# Side-chain changes in a minibinder against a YdhG-like protein

The target is a bacterial YdhG-like domain-containing protein.

Target sequence: MKSNTTTVEAYLAELTPEQRSVIEPVRQTILQHLPAGFVESFAWGMLSYEVPLARFPDTYNQQPLSYVALAAQKKHYSLYLMCVAYDEPAVAWLQAQFRQAGKKFDMGKSCLRFRKLDDLPLAVVAEVIQRYSVDEYIGYYQAMRREG

Starting binder sequence: MTEEEKEFLRRMEFDFQPFIEMALDQFIDLKENGEENADEKLKELFKEMFKEDDVLKGLAKELADFVIDNPDDAIENPDEFFEKVIELFREFRE

In silico complex, binder last:
């Protein structure tokens, strides 16, 4: 947020030690479980996990279709689960998993907010990130745009 | 606004909702931390999101102004405030 950050490496280098201790494990969970075809990038001021334009160029704003994003904010962390933004059963499943783990579930439309690493059950994150293959996600996106 | 432009906005609501939420999340965090650049960052995010279309520039300004003018509402109940911003988006396309 503060500087001319334009790459994943530059962003990670600008994190405080505390922020890095949270972001790095979450990032590794994403990288380990992200289905084939999604790629890590830096976009919108955050770590972004996307369908490359070479794979699917038919997006509204000529930007790669977003699947997941991750950011350190000043007072919290945001995991944007674009992958399930309109997927009510998946969100209900997430809520149930957080409850079973004894964790607060603080999610808006797509943004899962948390304050420390222990707030986030990483095994649950790993599972939801695997919800769609790239082809399934493209199809989901196309269907939602057609329905309006 | 033409009927074609209105139809475009109806179709694009799906694309915009998660992004608007992301922008609001960042704005709220900056405001709660006392950061002076919260307003400018929000404007930059909306400009980048809507830069592809002259019609959308007016929408971006309306949404940004509404958010900037109501920071306490955004902080107090972020999810309810998000719904108000989406309603303003819908009213704009009328």
């Amino acid at each position: 947020m503060k500087s001319n950050t334009t790459t994943v490496e530059a962003y990670l280098a600008e994190l405080t030690p505390e922020q890095r201790s949270v972001i790095e494990p979450v990032r590794q969970t994403i990288l380990q479980h992200l289905p084939a075809g999604f790629v890590e990038s830096f976009a919108w001021g955050m770590l972004s996990y996307e369908v490359p334009l070479a794979r699917f160029p038919d997006t509204y704003n000529q930007q790669p279709l977003s699947y997941v994003a991750l950011a350190a904010q000043k007072k919290h962390y945001s995991l944007y689960l674009m992958c399930v933004a309109y997927d009510e059963p998946a969100v209900a499943w997430l809520q149930a998993q957080f409850r079973q783990a004894g964790k607060k579930f603080d999610m808006g439309k797509s943004c899962l907010r948390f304050r420390k690493l222990d707030d986030l059950p990483l095994a649950v994150v790993a599972e939801v990130i695997q919800r769609y293959s790239v082809d399934e996600y493209i199809g989901y996106y196309q269907a939602m745009r057609r329905e309006g | 606004m033409t009927e074609e432009e209105k139809e475009f906005l109806r179709r694009m609501e799906f694309d915009f909702q998660p992004f608007i939420e992301m922008a609001l999340d960042q704005f709220i965090d900056l405001k709660e931390n006392g950061e002076e650049n919260a307003d400018e960052k929000l404007k930059e995010l909306f400009k980048e999101m809507f830069k592809e279309d002259d019609v959308l520039k007016g929408l971006a300004k309306e949404l940004a102004d509404f958010v900037i003018d109501n920071p306490d509402d955004a902080i107090e109940n972020p999810d309810e405030f998000f719904e108000k911003v989406i309603e303003l988006f819908r009213e704009f396309r009328e």

All structures and outcomes described here are computed predictions rather than measurements, and real binding may differ.

## Trial 1: D15→F

The change replaces D15 in the binder's first helix, which lies against target Y141 and hydrogen-bonds to it. On evaluation, D15→F is predicted to bind far more weakly than the running best, here the starting design.

The phenylalanine touches target Y60 and Y141 but cannot make the hydrogen bond. Losing that bond, or fitting a ring beside the binder's own F14, may be costly in this design. The change is not kept.

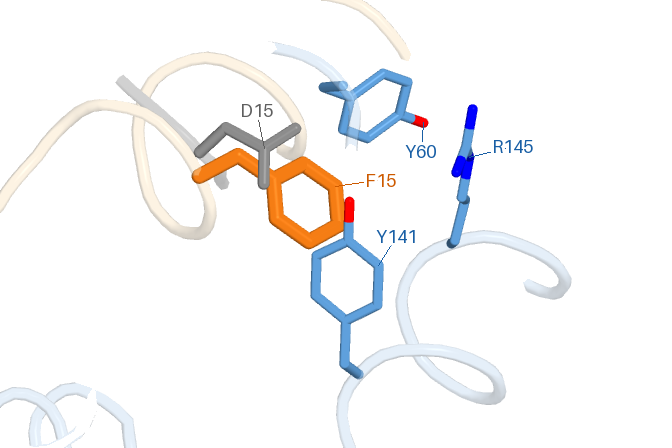
Binder D15→F, with the old side chain in gray, the new one in orange and target Y60, Y141 and R145 in blue. In every panel, a dashed line is a polar contact in that particular model; a bond that most other predictions lack is treated as absent in the text.

## Trial 2: M49→I

M49, in the binder's second helix, only grazes target W44 and Y60. When binding is assessed for M49→I, the variant is predicted to bind about as strongly as the running best.

Isoleucine settles against target W44, and binder M12 gains contact with target R145. Exchanging one hydrophobic side chain for another apparently adds little, and methionine stays.

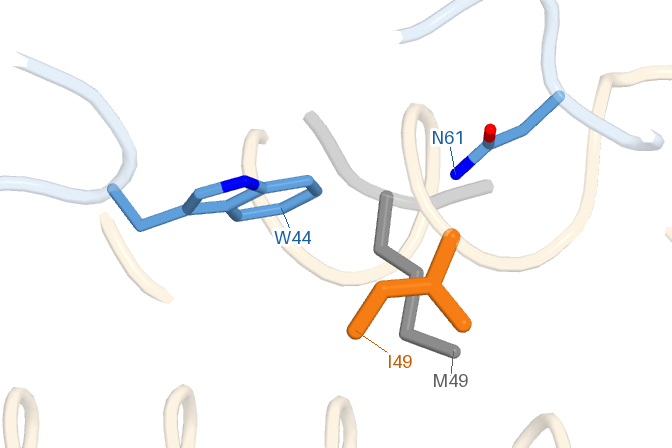
Binder M49→I beside target W44 and N61.

## Trial 3: M12→H

In the first helix, binder M12 rests against target Y60. The prediction classes M12→H as affinity-neutral.

Histidine keeps the Y60 contact and reaches target R145, while binder M49 gains a backbone hydrogen bond to target Y60. The ring seems an adequate substitute in this setting, but the running best stands.

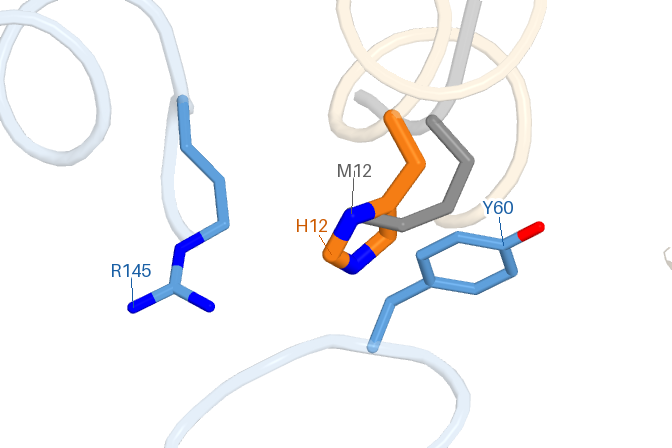
Binder M12→H with target Y60 and R145.

## Trial 4: E21→Q

Binder E21, in the first helix, hydrogen-bonds to the backbone of target K109, S110 and C111 and to the S110 side chain, and also lies against K109 and C111. For E21→Q, the predicted verdict on binding is unfavorable.

Glutamine retains only the bond to the backbone of target K109. A carboxylate is well suited to accepting hydrogen bonds from a run of backbone NH groups, which may explain the preference in this design. Glutamate is retained.

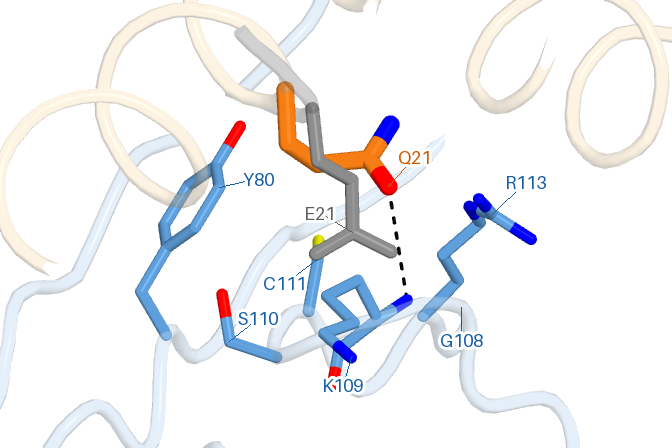
Binder E21→Q with target Y80, K109, S110, C111 and R113.

## Trial 5: F16→V and F19→L

Both changes fall in the binder's first helix, where F16 contacts target Y60 and F19 contacts target W44. Under F16→V and F19→L, binding is predicted to be preserved.

Both new side chains touch target Y60, as does binder F50, and binder R10 engages target R145 and E147. Binder M12 and F82 lose their respective contacts with target Y60 and K109. These gains and losses plausibly cancel, and neither change is carried forward.

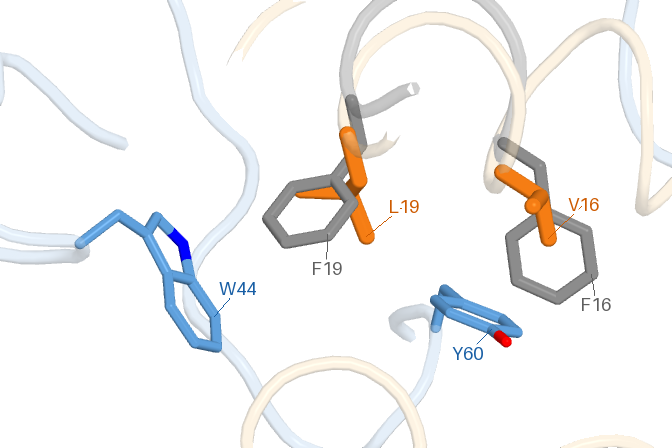
Binder F16→V and F19→L with target W44 and Y60.

## Trial 6: Q17→F

Q17, in the binder's first helix, makes only glancing contact with target Y86 and K109. Q17→F gives a far worse predicted binder.

The ring lies against target K109, and binder F82 loses its own contact there. Binder M12 also leaves target Y60, although binder R10, E13 and M22 gain contacts. A bulky aromatic group may disturb the neighboring packing, but the contacts do not explain so large a loss. Glutamine stays.

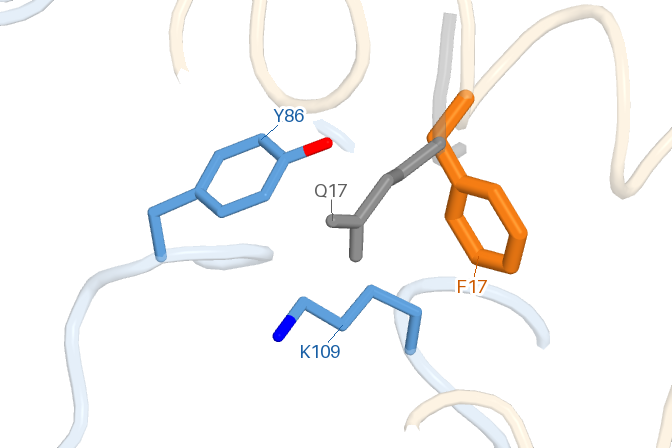
Binder Q17→F near target Y86 and K109.

## Trial 7: D29→I and N37→H

Binder D29, late in the first helix, touches target Q73, K74 and H76 and hydrogen-bonds to the backbone of target K74 and K75. Binder N37, in a loop, has no consistent partner on the target. Evaluated together, D29→I and N37→H yield a variant expected to bind far more weakly than the running best.

The variant cannot be placed reliably on the target, so its contacts are unknown. An isoleucine side chain cannot reproduce the aspartate's hydrogen bonds, a plausible cause, although the two changes are not separated. Both are dropped.

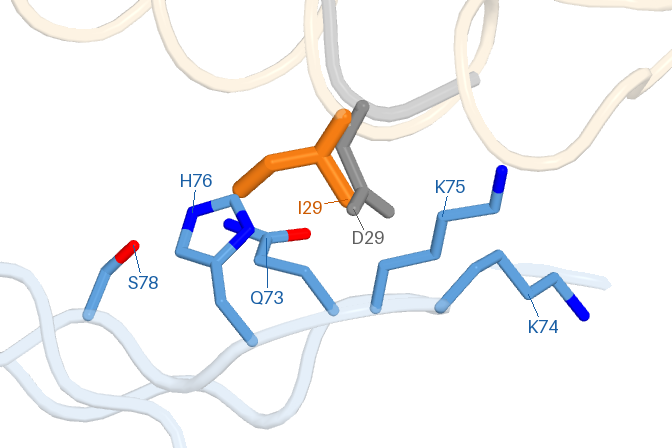
Binder D29→I, with the variant laid onto the earlier design's pose, beside target Q73, K74, K75 and H76.

## Trial 8: Q26→S and D79→E

Binder Q26, in the first helix, brushes target W44, M46 and Q73, while binder D79, in the fifth, forms a salt bridge with target R113. Assessed for binding, the variant with Q26→S and D79→E is predicted to bind less strongly than the running best.

Serine makes no lasting contact. The longer glutamate keeps the salt bridge but brings its negative charge close to target D106. Either repulsion there or the shorter reach of serine could be responsible, and neither change is kept.

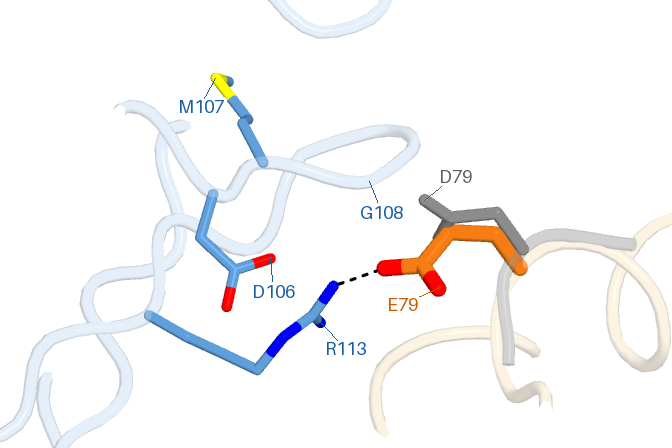
Binder D79→E with target D106, M107, G108 and R113.

## Trial 9: F14→P

F14, in the binder's first helix, sits against target Y86, Y141 and M144. The prediction classes F14→P as affinity-enhancing, and this variant becomes the running best.

Proline still touches target Y86 and M144 but no longer Y141. Binder M12 gains contact with target R145, and binder M49 a backbone hydrogen bond to target Y60. Proline usually disrupts helices, but here its compact ring and restricted backbone may help the surrounding segment fit the target.

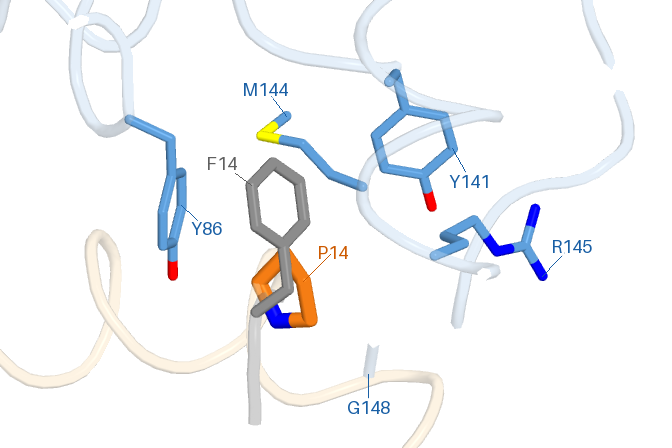
Binder F14→P with target Y86, Y141, M144 and R145.

## Trial 10: D15→F and M49→I

In the design carrying P14, binder D15 touches and hydrogen-bonds to target Y141, and binder M49 makes a backbone hydrogen bond to target Y60. Under D15→F and M49→I, predicted binding is improved, and both changes enter the running best.

F15 contacts target N61 and Y141, while I49 meets target W44 and makes a backbone hydrogen bond to target N61. Binder R11 shifts to the backbone of target R145 and to E147 and G148, though some packing by binder M12 and E21 is lost.

In the starting design, D15→F is strongly disfavored and M49→I neutral. Removing the large binder F14 may have left room for a ring at position 15 against target Y141. Cooperation with I49 is also possible, so neither change can take the credit alone.

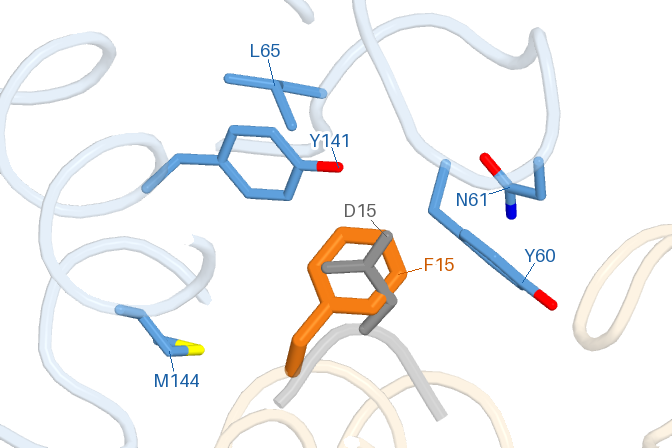
Binder D15→F among target Y60, N61, L65, Y141 and M144.

## Trial 11: E21→Q

Binder E21 still hydrogen-bonds to target K109, S110 and C111, and now also forms a salt bridge with target R113. For E21→Q in this background, the predicted verdict on binding is neutral.

Glutamine only skims target Y80 and R113. Binder F19 loses contact with target M82, and binder Q26 its hydrogen bond to target Q73. The contacts do not explain why these losses are tolerated, and comparison with trial 4 suggests that the glutamate's value depends on its surroundings. E21 remains.

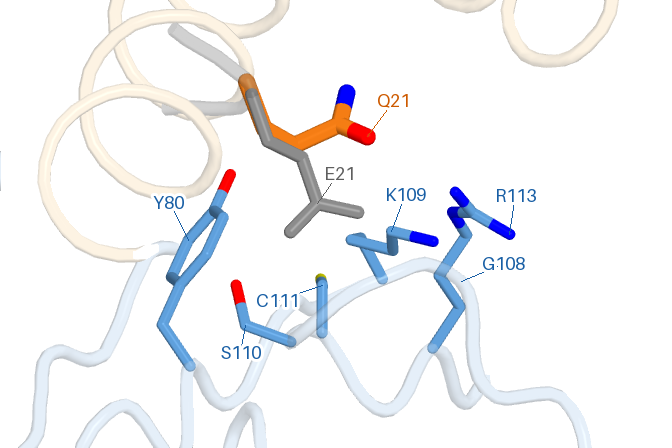
Binder E21→Q beside target Y80, K109, S110, C111 and R113.

## Trial 12: F19→I

Binder F19 now lies against target W44, S66 and M82. F19→I brings essentially no change in predicted binding.

Isoleucine keeps only the W44 contact. Binder Q26 loses its interactions with target G45, M46 and Q73, while binder E35 reaches target K2. As the variant containing L19 also suggests, an aliphatic side chain seems sufficient here. The change is not adopted.

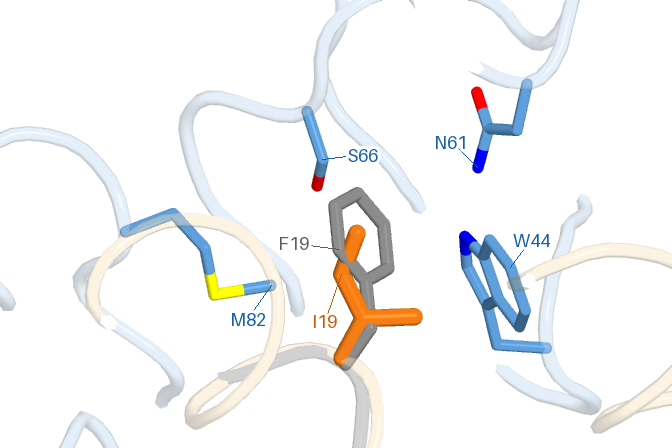
Binder F19→I with target W44, N61, S66 and M82.

## Trial 13: K51→I

K51, in a binder loop, runs alongside target Y60, N61 and Q62. On evaluation, K51→I is expected to bind about as strongly as the running best.

Isoleucine touches only target N61, which binder F15 no longer reaches. Target Y60 gains interactions with binder M12 and I49 but loses binder L56. The contacts appear to redistribute without net benefit, and lysine stays.

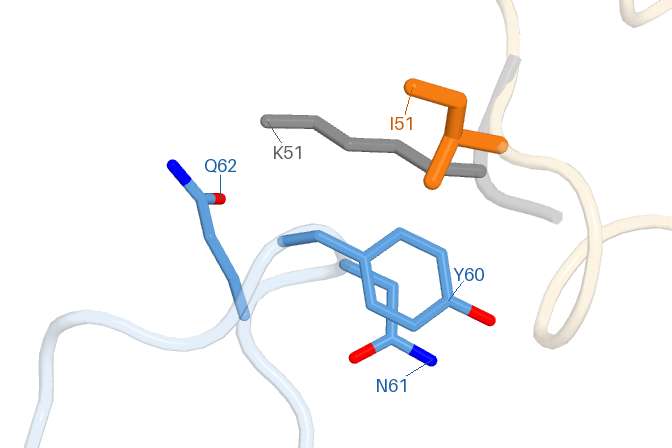
Binder K51→I next to target Y60, N61 and Q62.

## Trial 14: F19→Y

This change adds a hydroxyl to binder F19, whose ring contacts target W44, S66 and M82. When binding is assessed for F19→Y, the variant is predicted to bind more strongly than the running best, which it replaces.

Tyrosine keeps those contacts and adds a hydrogen bond to the backbone of target S66. Binder F15 loses contact with target N61, and binder E35 its hydrogen bond to target S3. Since the nonpolar residues tried at position 19 fare about alike, the hydroxyl's new bond is the likely source of the gain.

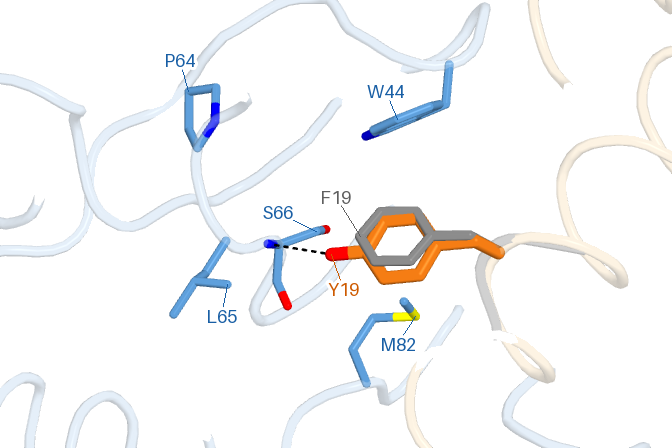
Binder F19→Y with target W44, P64, L65, S66 and M82.

## Trial 15: M12→H

Binder M12 now nestles against target Y141, M144 and R145. In this setting, the prediction classes M12→H as affinity-reducing.

Histidine touches target Y60 and hydrogen-bonds to target R145, but gives up Y141 and M144. Among other shifts, binder R11 loses its bond to the backbone of target R145, while binder P14 and F15 gain contacts. Methionine probably matters more than in trial 3 because it has since acquired hydrophobic packing that histidine does not reproduce. M12 is kept.

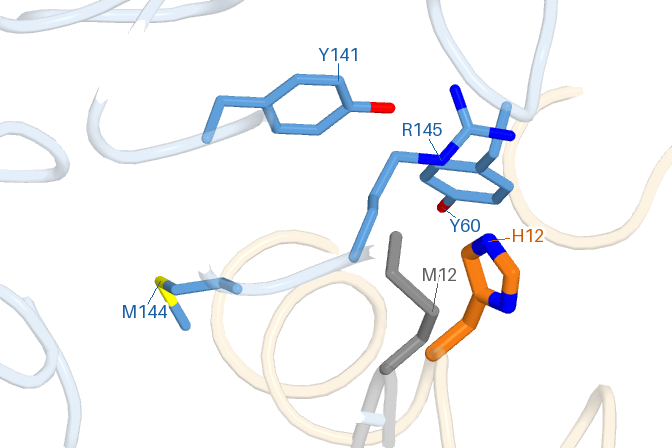
Binder M12→H with target Y60, Y141, M144 and R145.

## Trial 16: Q17→E

Binder Q17 rests against target K109 in the running best. For Q17→E, the predicted verdict on binding is neutral.

Glutamate keeps that contact and adds a salt bridge to the same lysine. The cost of removing water from the charges may offset their attraction, while glutamate's similarity in size to glutamine may explain why it is tolerated where phenylalanine is not. The change is not carried forward.

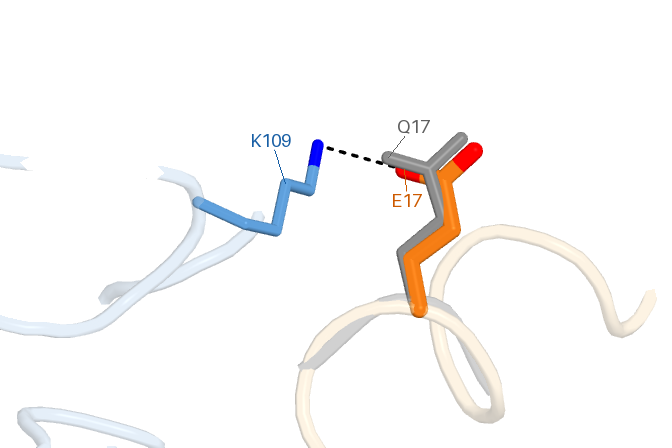
Binder Q17→E beside target K109.

## The final design and the target's preferences

The best design overall is that of trial 14, carrying F14→P, D15→F, F19→Y and M49→I. It is predicted to bind far more strongly than the starting design, and its interface is modelled with confidence.

Final binder sequence: MTEEEKEFLRRMEPFFQPYIEMALDQFIDLKENGEENADEKLKELFKEIFKEDDVLKGLAKELADFVIDNPDDAIENPDEFFEKVIELFREFRE

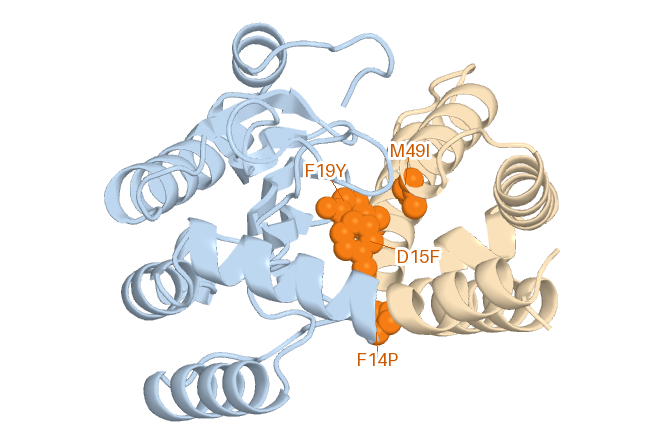
The whole final complex, with the target in pale blue, the binder in pale orange and side chains that differ from the start as orange spheres.

The binder's first helix carries most of the modelled interface. Against target Y86, Y141 and M144, the predictions favor a hydrophobic group made of methionine at 12, compact proline at 14 and phenylalanine at 15. That phenylalanine is favored only in the company of P14 and I49, the latter touching target W44. At binder position 19 they favor tyrosine, which combines packing against target W44 and M82 with a hydrogen bond to the backbone of target S66.

Further along, the predictions favor retaining the binder's polar contacts: E21 with target K109 to C111, Q26 with target G45 and Q73, D29 with the backbone of target K74, and D79 with target R113. The advantage of E21 depends on the background, and the evidence for the others comes only from paired changes. Binder positions 16 and 51 appear more tolerant.

The predictions argue against phenylalanine at 17, adjacent phenylalanines at 14 and 15, and histidine at 12 once methionine lies against target Y141 and M144. Less certainly, they disfavor a nonpolar residue at 29 and a longer acid at 79, near target D106.